# A nanobody against papillomavirus protein E6

Target, papillomavirus protein E6: MEFISPIIVGNYDFLGIVFQPAPVTIKDMFCKALSLFSMAGVSPTSVDEYCKTFDVSFFNVKIPCLFCNFDLSLVDLAGFVNKGLSLVWRGNKCFACCIKCLKLSAKFERENFMRCTVSGEALEYLLKEPLSQIIIRCLYCYKRLDFIEKIDCCYAELPFCLIRCHWRNCCRLCRFENERSRT

Starting nanobody: QVQLQESGGGLVQAGDSLRLSCTTSGSIESISDMGWFRQAPGEEREFGASISRDDRTKYADSVKGRFTISRDNAKNTVYLQMNSLKAEDTAVYYCAALTSGDYSPSPALLYWGQGTQVTVSS

Predicted starting complex, target first:
């Protein structure tokens, strides 16, 4: 497995997008490691699953940030869950991401990997899917947008941005924060 | 949005029992986990006990066997039964609620009560 940078790897892992592993390696690992019994040992990818698996309270769980290595505060951990992000495992060690590092990662991607922008109607046509079925994450904090957030972006004439291979727009909270900054 | 109201604190003697209550109101359907924290003077707020939506309970080592968390869904109330109280249990006790996100721009996925004082004299 090749790590390009923590930000790039973390973004793919945290976004809940299926890993694009080296196809032969991962497939071979599944055939081999699965020996049909190891699937029960698959590491949890949500904080809720983590807490159930390791028999701990959400209020007392300690999960470090992948980038800064500090344990997430309760507020940051709750935010990680609310954004619909997935835990990252490096061997037997589990990571999440604090809001500060999420925002820095998002900024880096916006500045370096913006490909194009389209309207919501054009996006539906291009992907041949209704907007309700298209996974859209926030440009600023990676929160997975709900359907109403996507519709609000359309009414506000905010274009959908292609960053790397993923479509982004603005979540409700970041939009509020951005508008507040302008005033 | 969720409102939390603690009650049941007071002054007691070492060895006594006390029951704290935390009543929830508002958007209570979004609550996934409830818990009790405590904060002694000059210290950080520390975890005491929690109860999940499916009634899984967890306790800090310092209170295991002495404290019991329970819930009455009909009354929207979570209880902390505190037995065999020690001077070290003197703190302000806070109820906490973890919610699933709503569409509010508020950062409040985690709600706190105002706190109730428990003082254990030796």
């Amino acid at each position: 497995m090749e790590f390009i940078s923590p930000i790039i790897v973390g973004n793919y892992d945290f976004l809940g997008i299926v890993f694009q592993p080296a196809p032969v390696t991962i497939k071979d690992m599944f055939c081999k490691a699965l020996s049909l019994f190891s699937m029960a040992g698959v590491s949890p990818t949500s904080v809720d699953e983590y807490c159930k698996t390791f028999d701990v309270s959400f209020f007392n769980v300690k999960i470090p940030c992948l980038f800064c290595n500090f344990d997430l505060s309760l507020v940051d951990l709750a935010g990680f869950v609310n954004k619909g992000l997935s835990l990252v495992w490096r061997g037997n060690k589990c990571f999440a991401c604090c809001i500060k590092c999420l925002k820095l990662s998002a900024k880096f991607e916006r500045e370096n990997f913006m490909r194009c922008t389209v309207s919501g109607e054009a996006l539906e046509y291009l992907l041949k899917e209704p907007l309700s079925q298209i996974i859209i994450r926030c440009l600023y904090c990676y929160k997975r947008l709900d359907f109403i957030e996507k519709i609000d972006c359309c009414y506000a004439e905010l274009p959908f941005c292609l960053i790397r291979c993923h479509w982004r727009n603005c979540c409700r909270l970041c939009r509020f924060e951005n508008e507040r900054s302008r005033t | 949005q969720v409102q939390l109201q603690e009650s049941g604190g007071g002054l007691v003697q070492a060895g006594d029992s006390l029951r704290l209550s935390c009543t929830t109101s508002g958007s209570i359907e979004s609550i996934s986990d409830m818990g009790w924290f405590r904060q002694a003077p000059g210290e950080e707020r520390e975890f005491g006990a929690s109860i999940s939506r499916d009634d899984r309970t967890k306790y800090a080592d310092s209170v295991k066997g002495r404290f019991t968390i329970s819930r009455d869904n009909a009354k929207n109330t979570v209880y902390l039964q505190m037995n065999s109280l020690k001077a070290e249990d003197t703190a302000v006790y806070y109820c906490a609620a973890l919610t699933s996100g709503d569409y509010s721009p508020s950062p409040a996925l985690l709600y706190w009560g105002q706190g109730t004082q428990v003082t254990v004299s030796s």

The site combines a target loop, Asp55 to Asn60, with helical residues including Leu74, Ala78, Val81 and Asn82. The nanobody meets it with all three binding loops (CDR1, CDR2 and CDR3) and framework residues Phe37 and Phe47. Numbering is sequential along each chain and follows no antibody scheme.

All structures and effects on binding are estimates from computation, not measurements. Edits are always to the nanobody, and each design is built from, and compared with, the current lead, initially the starting sequence.

## Arginine in place of Gly35, asparagine in place of Ser50 and Lys58

Gly35 in CDR1 grazes target Phe59. In CDR2, Ser50 hydrogen-bonds to target Ser57 and contacts Phe59, while Lys58 forms a salt bridge with target Asp55. Predicted binding after these edits is greatly reduced, and no reliable pose emerges. Crowding near Phe59 and loss of the salt bridge are both plausible causes.

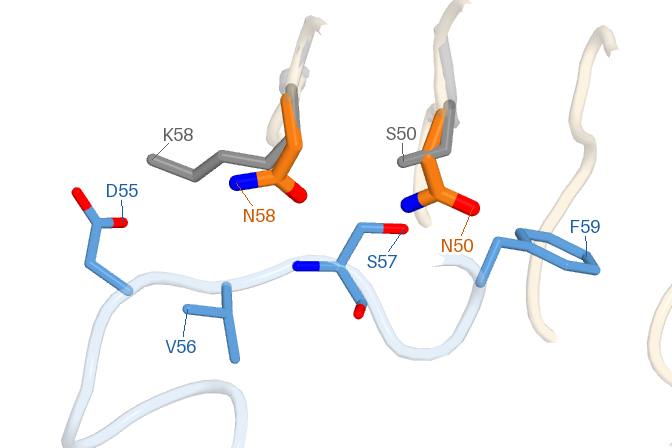
Asparagines at 50 and 58, overlaid on the earlier pose near target Asp55, Ser57 and Phe59, with old side chains gray, new ones orange and target residues blue. Throughout, dashed lines are the polar contacts of just the one model drawn; the description keeps to bonds found in a majority of the models.

## Glycine in place of Ser50, isoleucine in place of Leu98, arginine in place of Tyr103

Ser50 bonds to target Ser57. In CDR3, Leu98 lies against target Phe58 and Phe59, and Tyr103 brushes target Arg172. The variant is predicted to bind far more weakly than the current lead, with no settled placement. Losing the serine hydroxyl or reshaping the aromatic contact could be responsible.

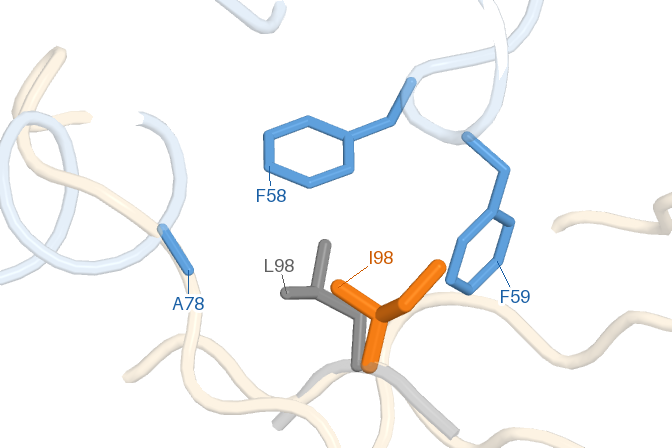
Isoleucine at 98, overlaid on the earlier pose near target Phe58, Phe59 and Ala78.

## Leucine in place of Ala108

Ala108 in CDR3 has no steady partner. The predicted effect is that binding gets stronger, and this design becomes the current lead.

Leu108 nestles against target Phe58, Ala78 and Val81, and its backbone hydrogen-bonds to target Asn82. The pose shifts, giving up a few contacts around the target loop. The larger side chain probably buries a hydrophobic patch that alanine cannot reach.

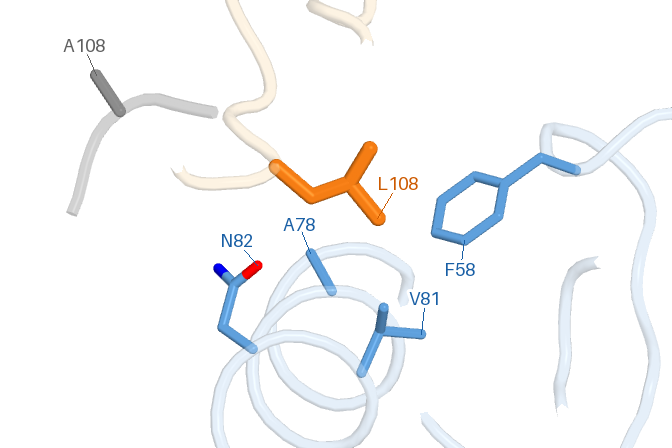
Leucine at 108 with target Phe58, Ala78, Val81 and Asn82, the old binder overlaid on the new pose.

## Threonine in place of Met34

Consider Met34 in CDR1, which only skims target Phe59. With threonine, computed affinity is neither raised nor lowered, and the edit is not kept. The contact stays marginal, suggesting that this side chain contributes little.

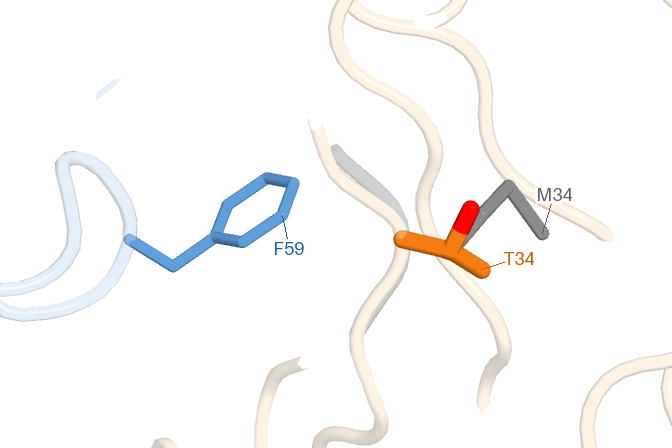
Threonine at 34 near target Phe59.

## Valine in place of Leu110

Leu110 in CDR3 rests on target Phe59 and Leu74. The variant's predicted affinity is about the same, so leucine stays. Valine only brushes these residues and target Phe58, so a snug fit here appears dispensable.

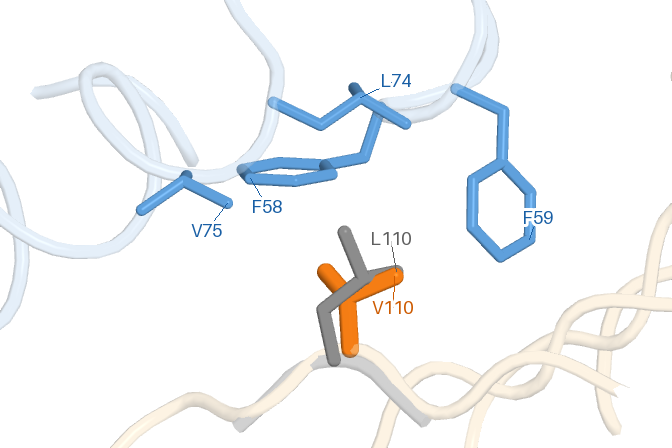
Valine at 110 near target Phe58, Phe59, Leu74 and Val75.

## Histidine in place of Ala96, isoleucine in place of Pro107 and Leu108

In CDR3, Ala96 contacts target Phe59, Pro107 grazes target Asn82, and Leu108 covers the hydrophobic patch. Modelled binding after these edits is sharply reduced, and the pose is uncertain. Histidine may crowd Phe59, or removing proline may loosen the loop.

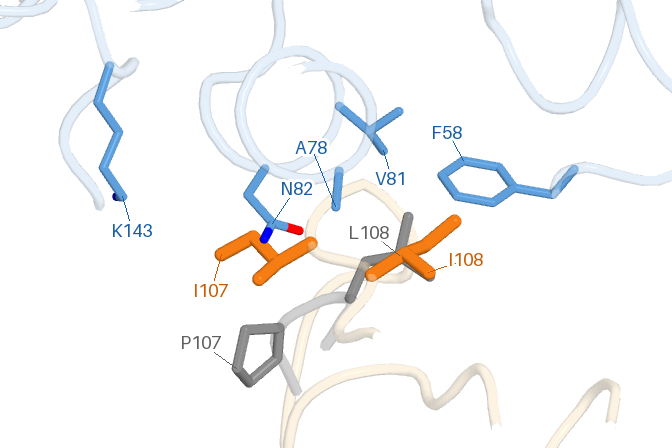
Isoleucines at 107 and 108, overlaid on the earlier pose near target Phe58, Ala78, Val81 and Asn82.

## Serine in place of Asp33, isoleucine in place of Gly35, arginine in place of Ser50

Asp33 in CDR1 contacts target Phe59, Gly35 sits just beside that ring, and Ser50 bonds to target Ser57. The variant is expected to bind much more weakly and finds no dependable pose. Two small residues grow at once, possibly leaving too little room for the target loop.

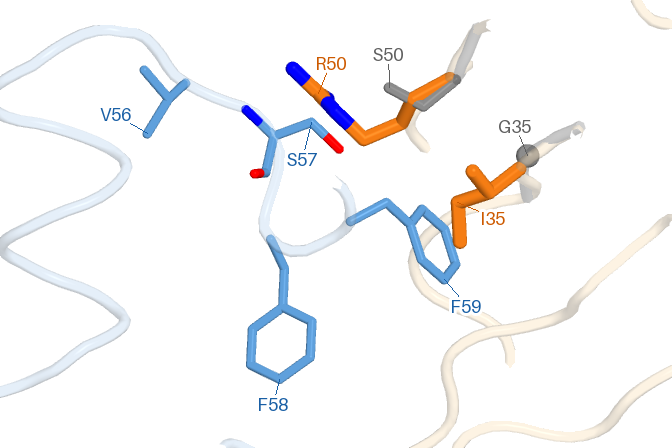
Isoleucine at 35 and arginine at 50, overlaid on the earlier pose near target Val56 to Phe59.

## Isoleucine in place of Leu108

Leu108 touches target Phe58, Ala78, Val81 and Asn82. Predicted binding gets neither stronger nor weaker, and leucine remains. Isoleucine reproduces all these contacts, so the patch seems indifferent to branching. The earlier collapse involving this edit therefore points toward His96 or Ile107.

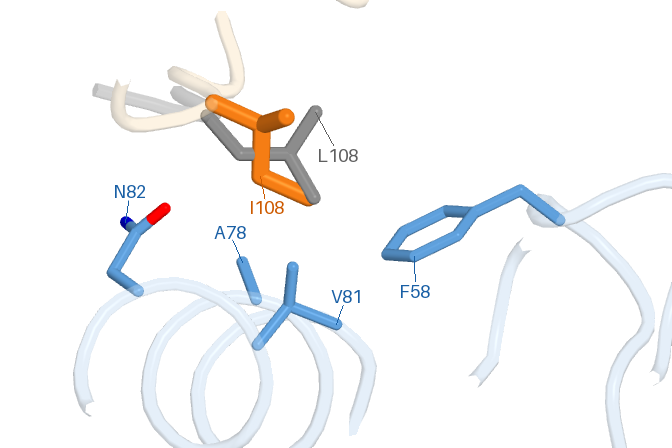
Isoleucine at 108 with target Phe58, Ala78, Val81 and Asn82.

## Glutamate in place of Asp33, tyrosine in place of Lys58, arginine in place of Ser104, alanine in place of Leu109

Asp33 contacts target Phe59, and Lys58 pairs with target Asp55. Ser104 and Leu109 in CDR3 have no steady partners in the current lead. Predicted affinity is raised, and all four edits are carried forward.

The longer Glu33 adds a hydrogen bond to target Ser57 while still touching Phe59. Tyr58 trades the salt bridge for a hydrogen bond to Asp55 and lies along target Asp55 to Ser57. Ser50 regains contact with Phe59, while Arg104 and Ala109 hold nothing steadily. A closer fit to the loop may explain the gain, though no single edit can be credited.

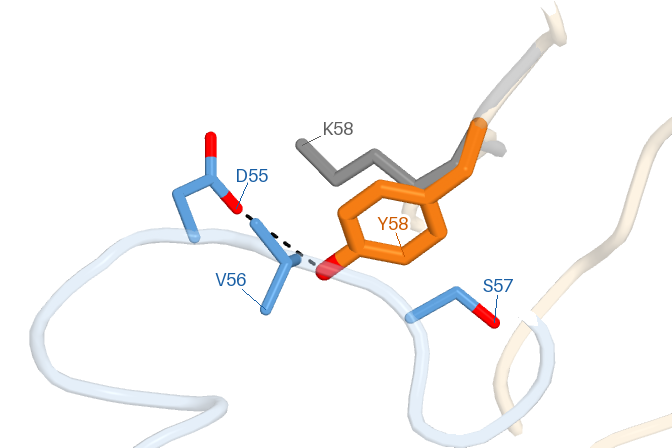
Tyrosine at 58 with target Asp55, Val56 and Ser57.

## Lysine in place of Arg56 and Tyr58, tyrosine in place of Leu108

Arg56 in CDR2 forms a salt bridge with target Asp55, Tyr58 hydrogen-bonds to the same residue, and Leu108 occupies the patch. Computed affinity is about the same, and the current lead stands.

Lys56 loses touch with the target, Lys58 takes up the salt bridge, and Tyr108 keeps leucine's contacts. Ser50 slips off target Phe59. Positions 58 and 108 look adaptable, although gains and losses could be cancelling.

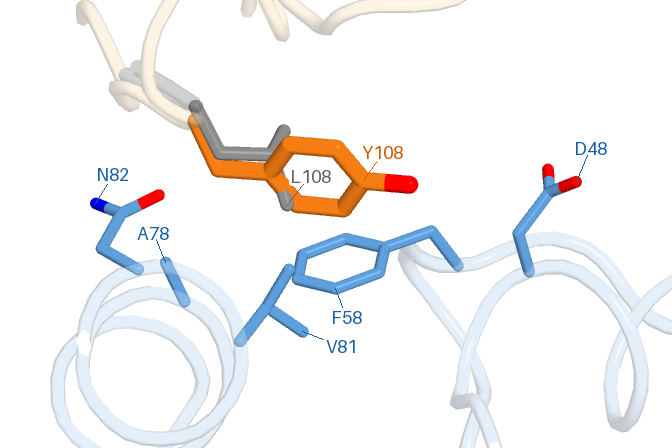
Tyrosine at 108 with target Phe58, Ala78, Val81 and Asn82.

## Isoleucine in place of Ser50, glutamine in place of Tyr58, phenylalanine in place of Leu110

Ser50 and Tyr58 hydrogen-bond to target Ser57 and Asp55 respectively, and Leu110 meets target Phe59 and Leu74. Predicted binding after these edits is heavily reduced, without a credible pose. Isoleucine cannot make serine's hydrogen bond, which is one possible cause among three.

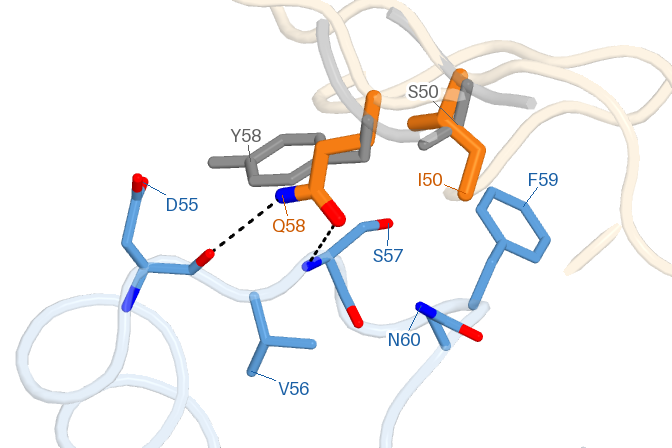
Isoleucine at 50 and glutamine at 58, overlaid on the earlier pose near target Asp55, Ser57 and Phe59.

## Proline in place of Glu33, arginine in place of Leu98 and Leu108

Glu33 bonds to target Ser57, while both leucines lie on hydrophobic surface that includes target Phe58. The variant is predicted to bind far more weakly.

The nanobody adopts a different pose, with Pro33 against target Gly41 and Arg98 forming a salt bridge to target Glu49, which Arg108 just reaches. Charged side chains probably suit the original nonpolar surface poorly, and proline also removes the bond to Ser57.

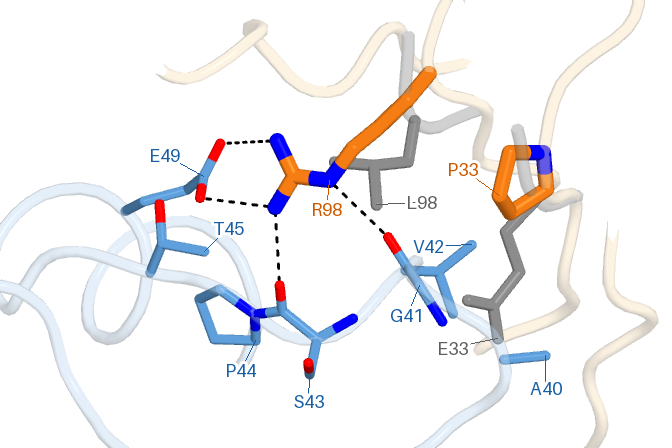
Proline at 33 and arginine at 98 near target Gly41, Ser43 and Glu49, the old binder overlaid on the new pose.

## Glycine in place of Ile28, leucine in place of Ser32, threonine in place of Ser52

Neither Ile28 and Ser32 in CDR1 nor Ser52 in CDR2 has a steady target contact. The expected effect is that binding gets stronger, making this design the current lead.

The new residues have no steady partners either. Phe47 regains contact with target Ser57, while Arg56 loses its salt bridge and Leu110 leaves target Phe59. These contacts do not explain the gain, which may arise from altered loop shape.

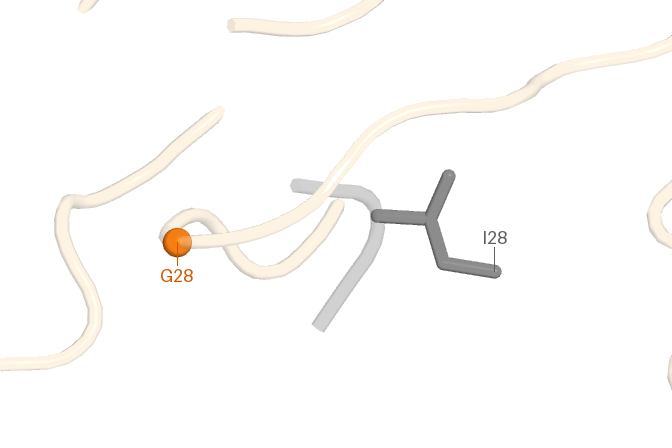
Glycine at 28, the old binder overlaid on the new pose, with no target residue close enough to draw.

## Glutamate in place of Gly35, phenylalanine in place of Leu108, aspartate in place of Leu110

Gly35 borders target Phe59, Leu108 covers target Ala78 and Val81, and Leu110 now lies on target Leu74 and Val75. Modelled affinity is steeply lowered, and no convincing pose is found. Two carboxylates would face nonpolar surface, where shedding their water is probably costly.

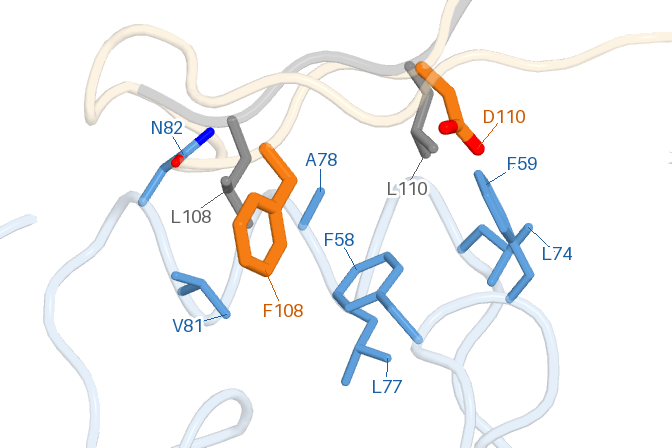
Phenylalanine at 108 and aspartate at 110, overlaid on the earlier pose near target Phe59, Leu74, Ala78 and Val81.

## Methionine in place of Gly35

Gly35 makes only glancing contact with target Phe59. The variant's predicted affinity is much lower, and its placement is unresolved. This lone edit shows that even a flexible, hydrophobic side chain is poorly tolerated here, presumably because glycine leaves space that the ring needs.

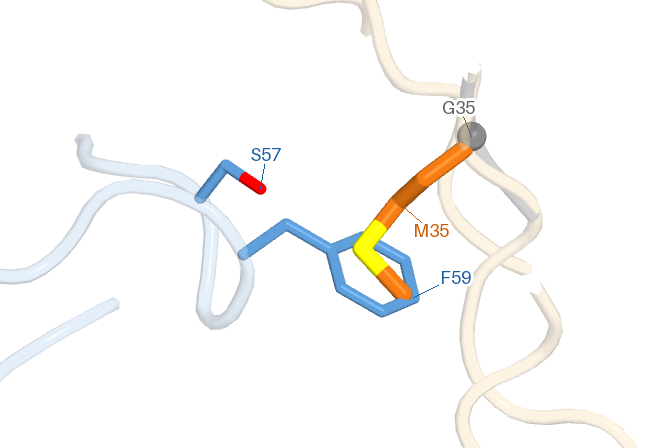
Methionine at 35, overlaid on the earlier pose near target Ser57 and Phe59.

## Aspartate in place of Gly35, threonine in place of Pro105, phenylalanine in place of Leu110

Gly35 skims target Phe59, Pro105 in CDR3 skims target Asp146, and Leu110 contacts target Leu74 and Val75. Computed binding after these edits is greatly reduced.

Asp35 bonds to target Ser57 and presses on Phe59, Phe110 extends to Phe59 and target Ala78, and Thr105 has no steady partner. However, Glu33 and Phe47 lose Phe59, Phe37 loses Leu74, and Arg56 approaches the like-charged target Lys52. The new contacts seem to displace better ones.

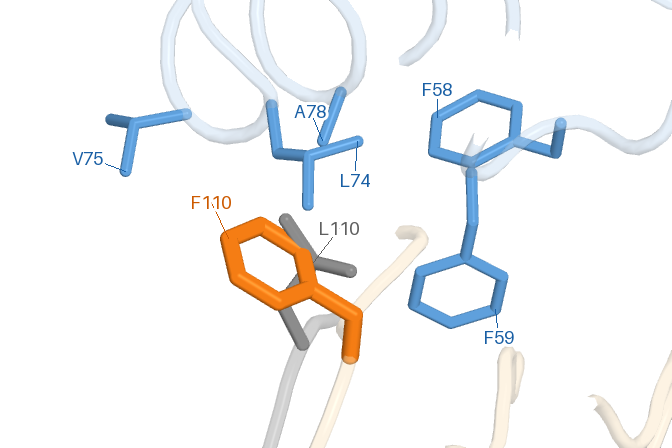
Phenylalanine at 110 with target Phe59, Leu74, Val75 and Ala78.

## Phenylalanine in place of Glu33

Glu33 hydrogen-bonds to target Ser57 and touches target Phe59. The variant is predicted to bind much more weakly than the current lead. Phe33 contacts target Phe58 and Phe59, and Leu110 regains Phe59, but the hydrogen bond is gone. Extra nonpolar contact apparently cannot replace a polar partner for the loop.

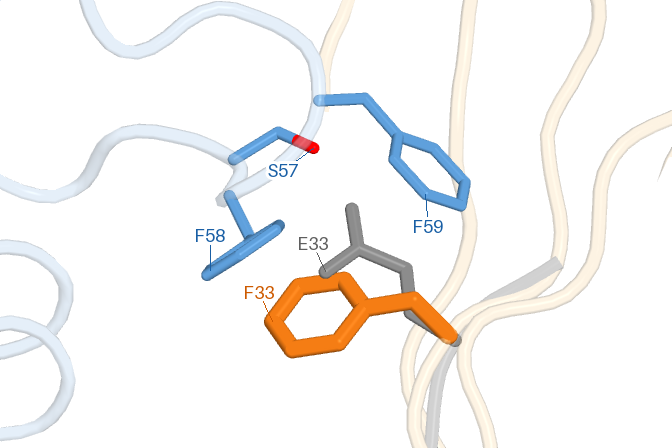
Phenylalanine at 33 with target Ser57, Phe58 and Phe59.

## What this target wants

The best design carries Gly28, Leu32, Glu33, Thr52, Tyr58, Arg104, Leu108 and Ala109. It is predicted to bind far better than the starting nanobody, through a confidently modelled interface.

Final sequence: QVQLQESGGGLVQAGDSLRLSCTTSGSGESILEMGWFRQAPGEEREFGASITRDDRTYYADSVKGRFTISRDNAKNTVYLQMNSLKAEDTAVYYCAALTSGDYRPSPLALYWGQGTQVTVSS

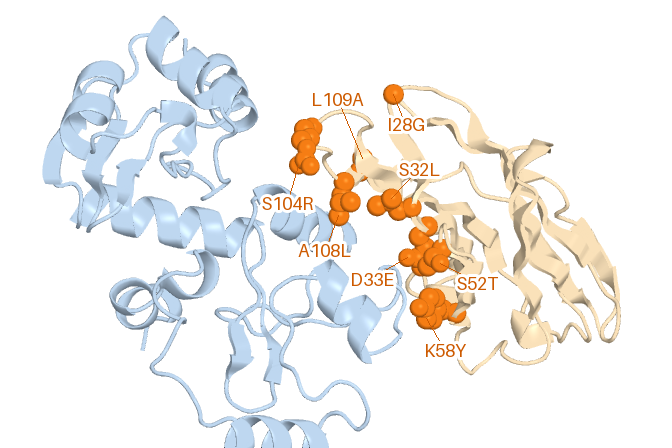
The final complex, with the target pale blue, the nanobody pale orange and side chains that differ from the start as orange spheres.

The predictions favor enclosing target Phe59 with the nanobody's Phe37, Phe47, Ala96 and Leu98, while glycine at 35 leaves room. They favor polar partners for the target loop: Glu33 and Ser50 for Ser57, and tyrosine or lysine at 58 for Asp55. Against the helical surface, they favor a sizeable hydrophobic residue at 108 for target Ala78 and Val81, with a backbone bond to Asn82, and leucine or valine at 110, near target Leu74, which the nanobody's Phe37 and Trp112 also cover.

They argue against a side chain at 35 and phenylalanine at 33. Replacing Ser50 or putting charge at 98, 108 or 110 also looks unfavorable, although those edits appear only in combinations.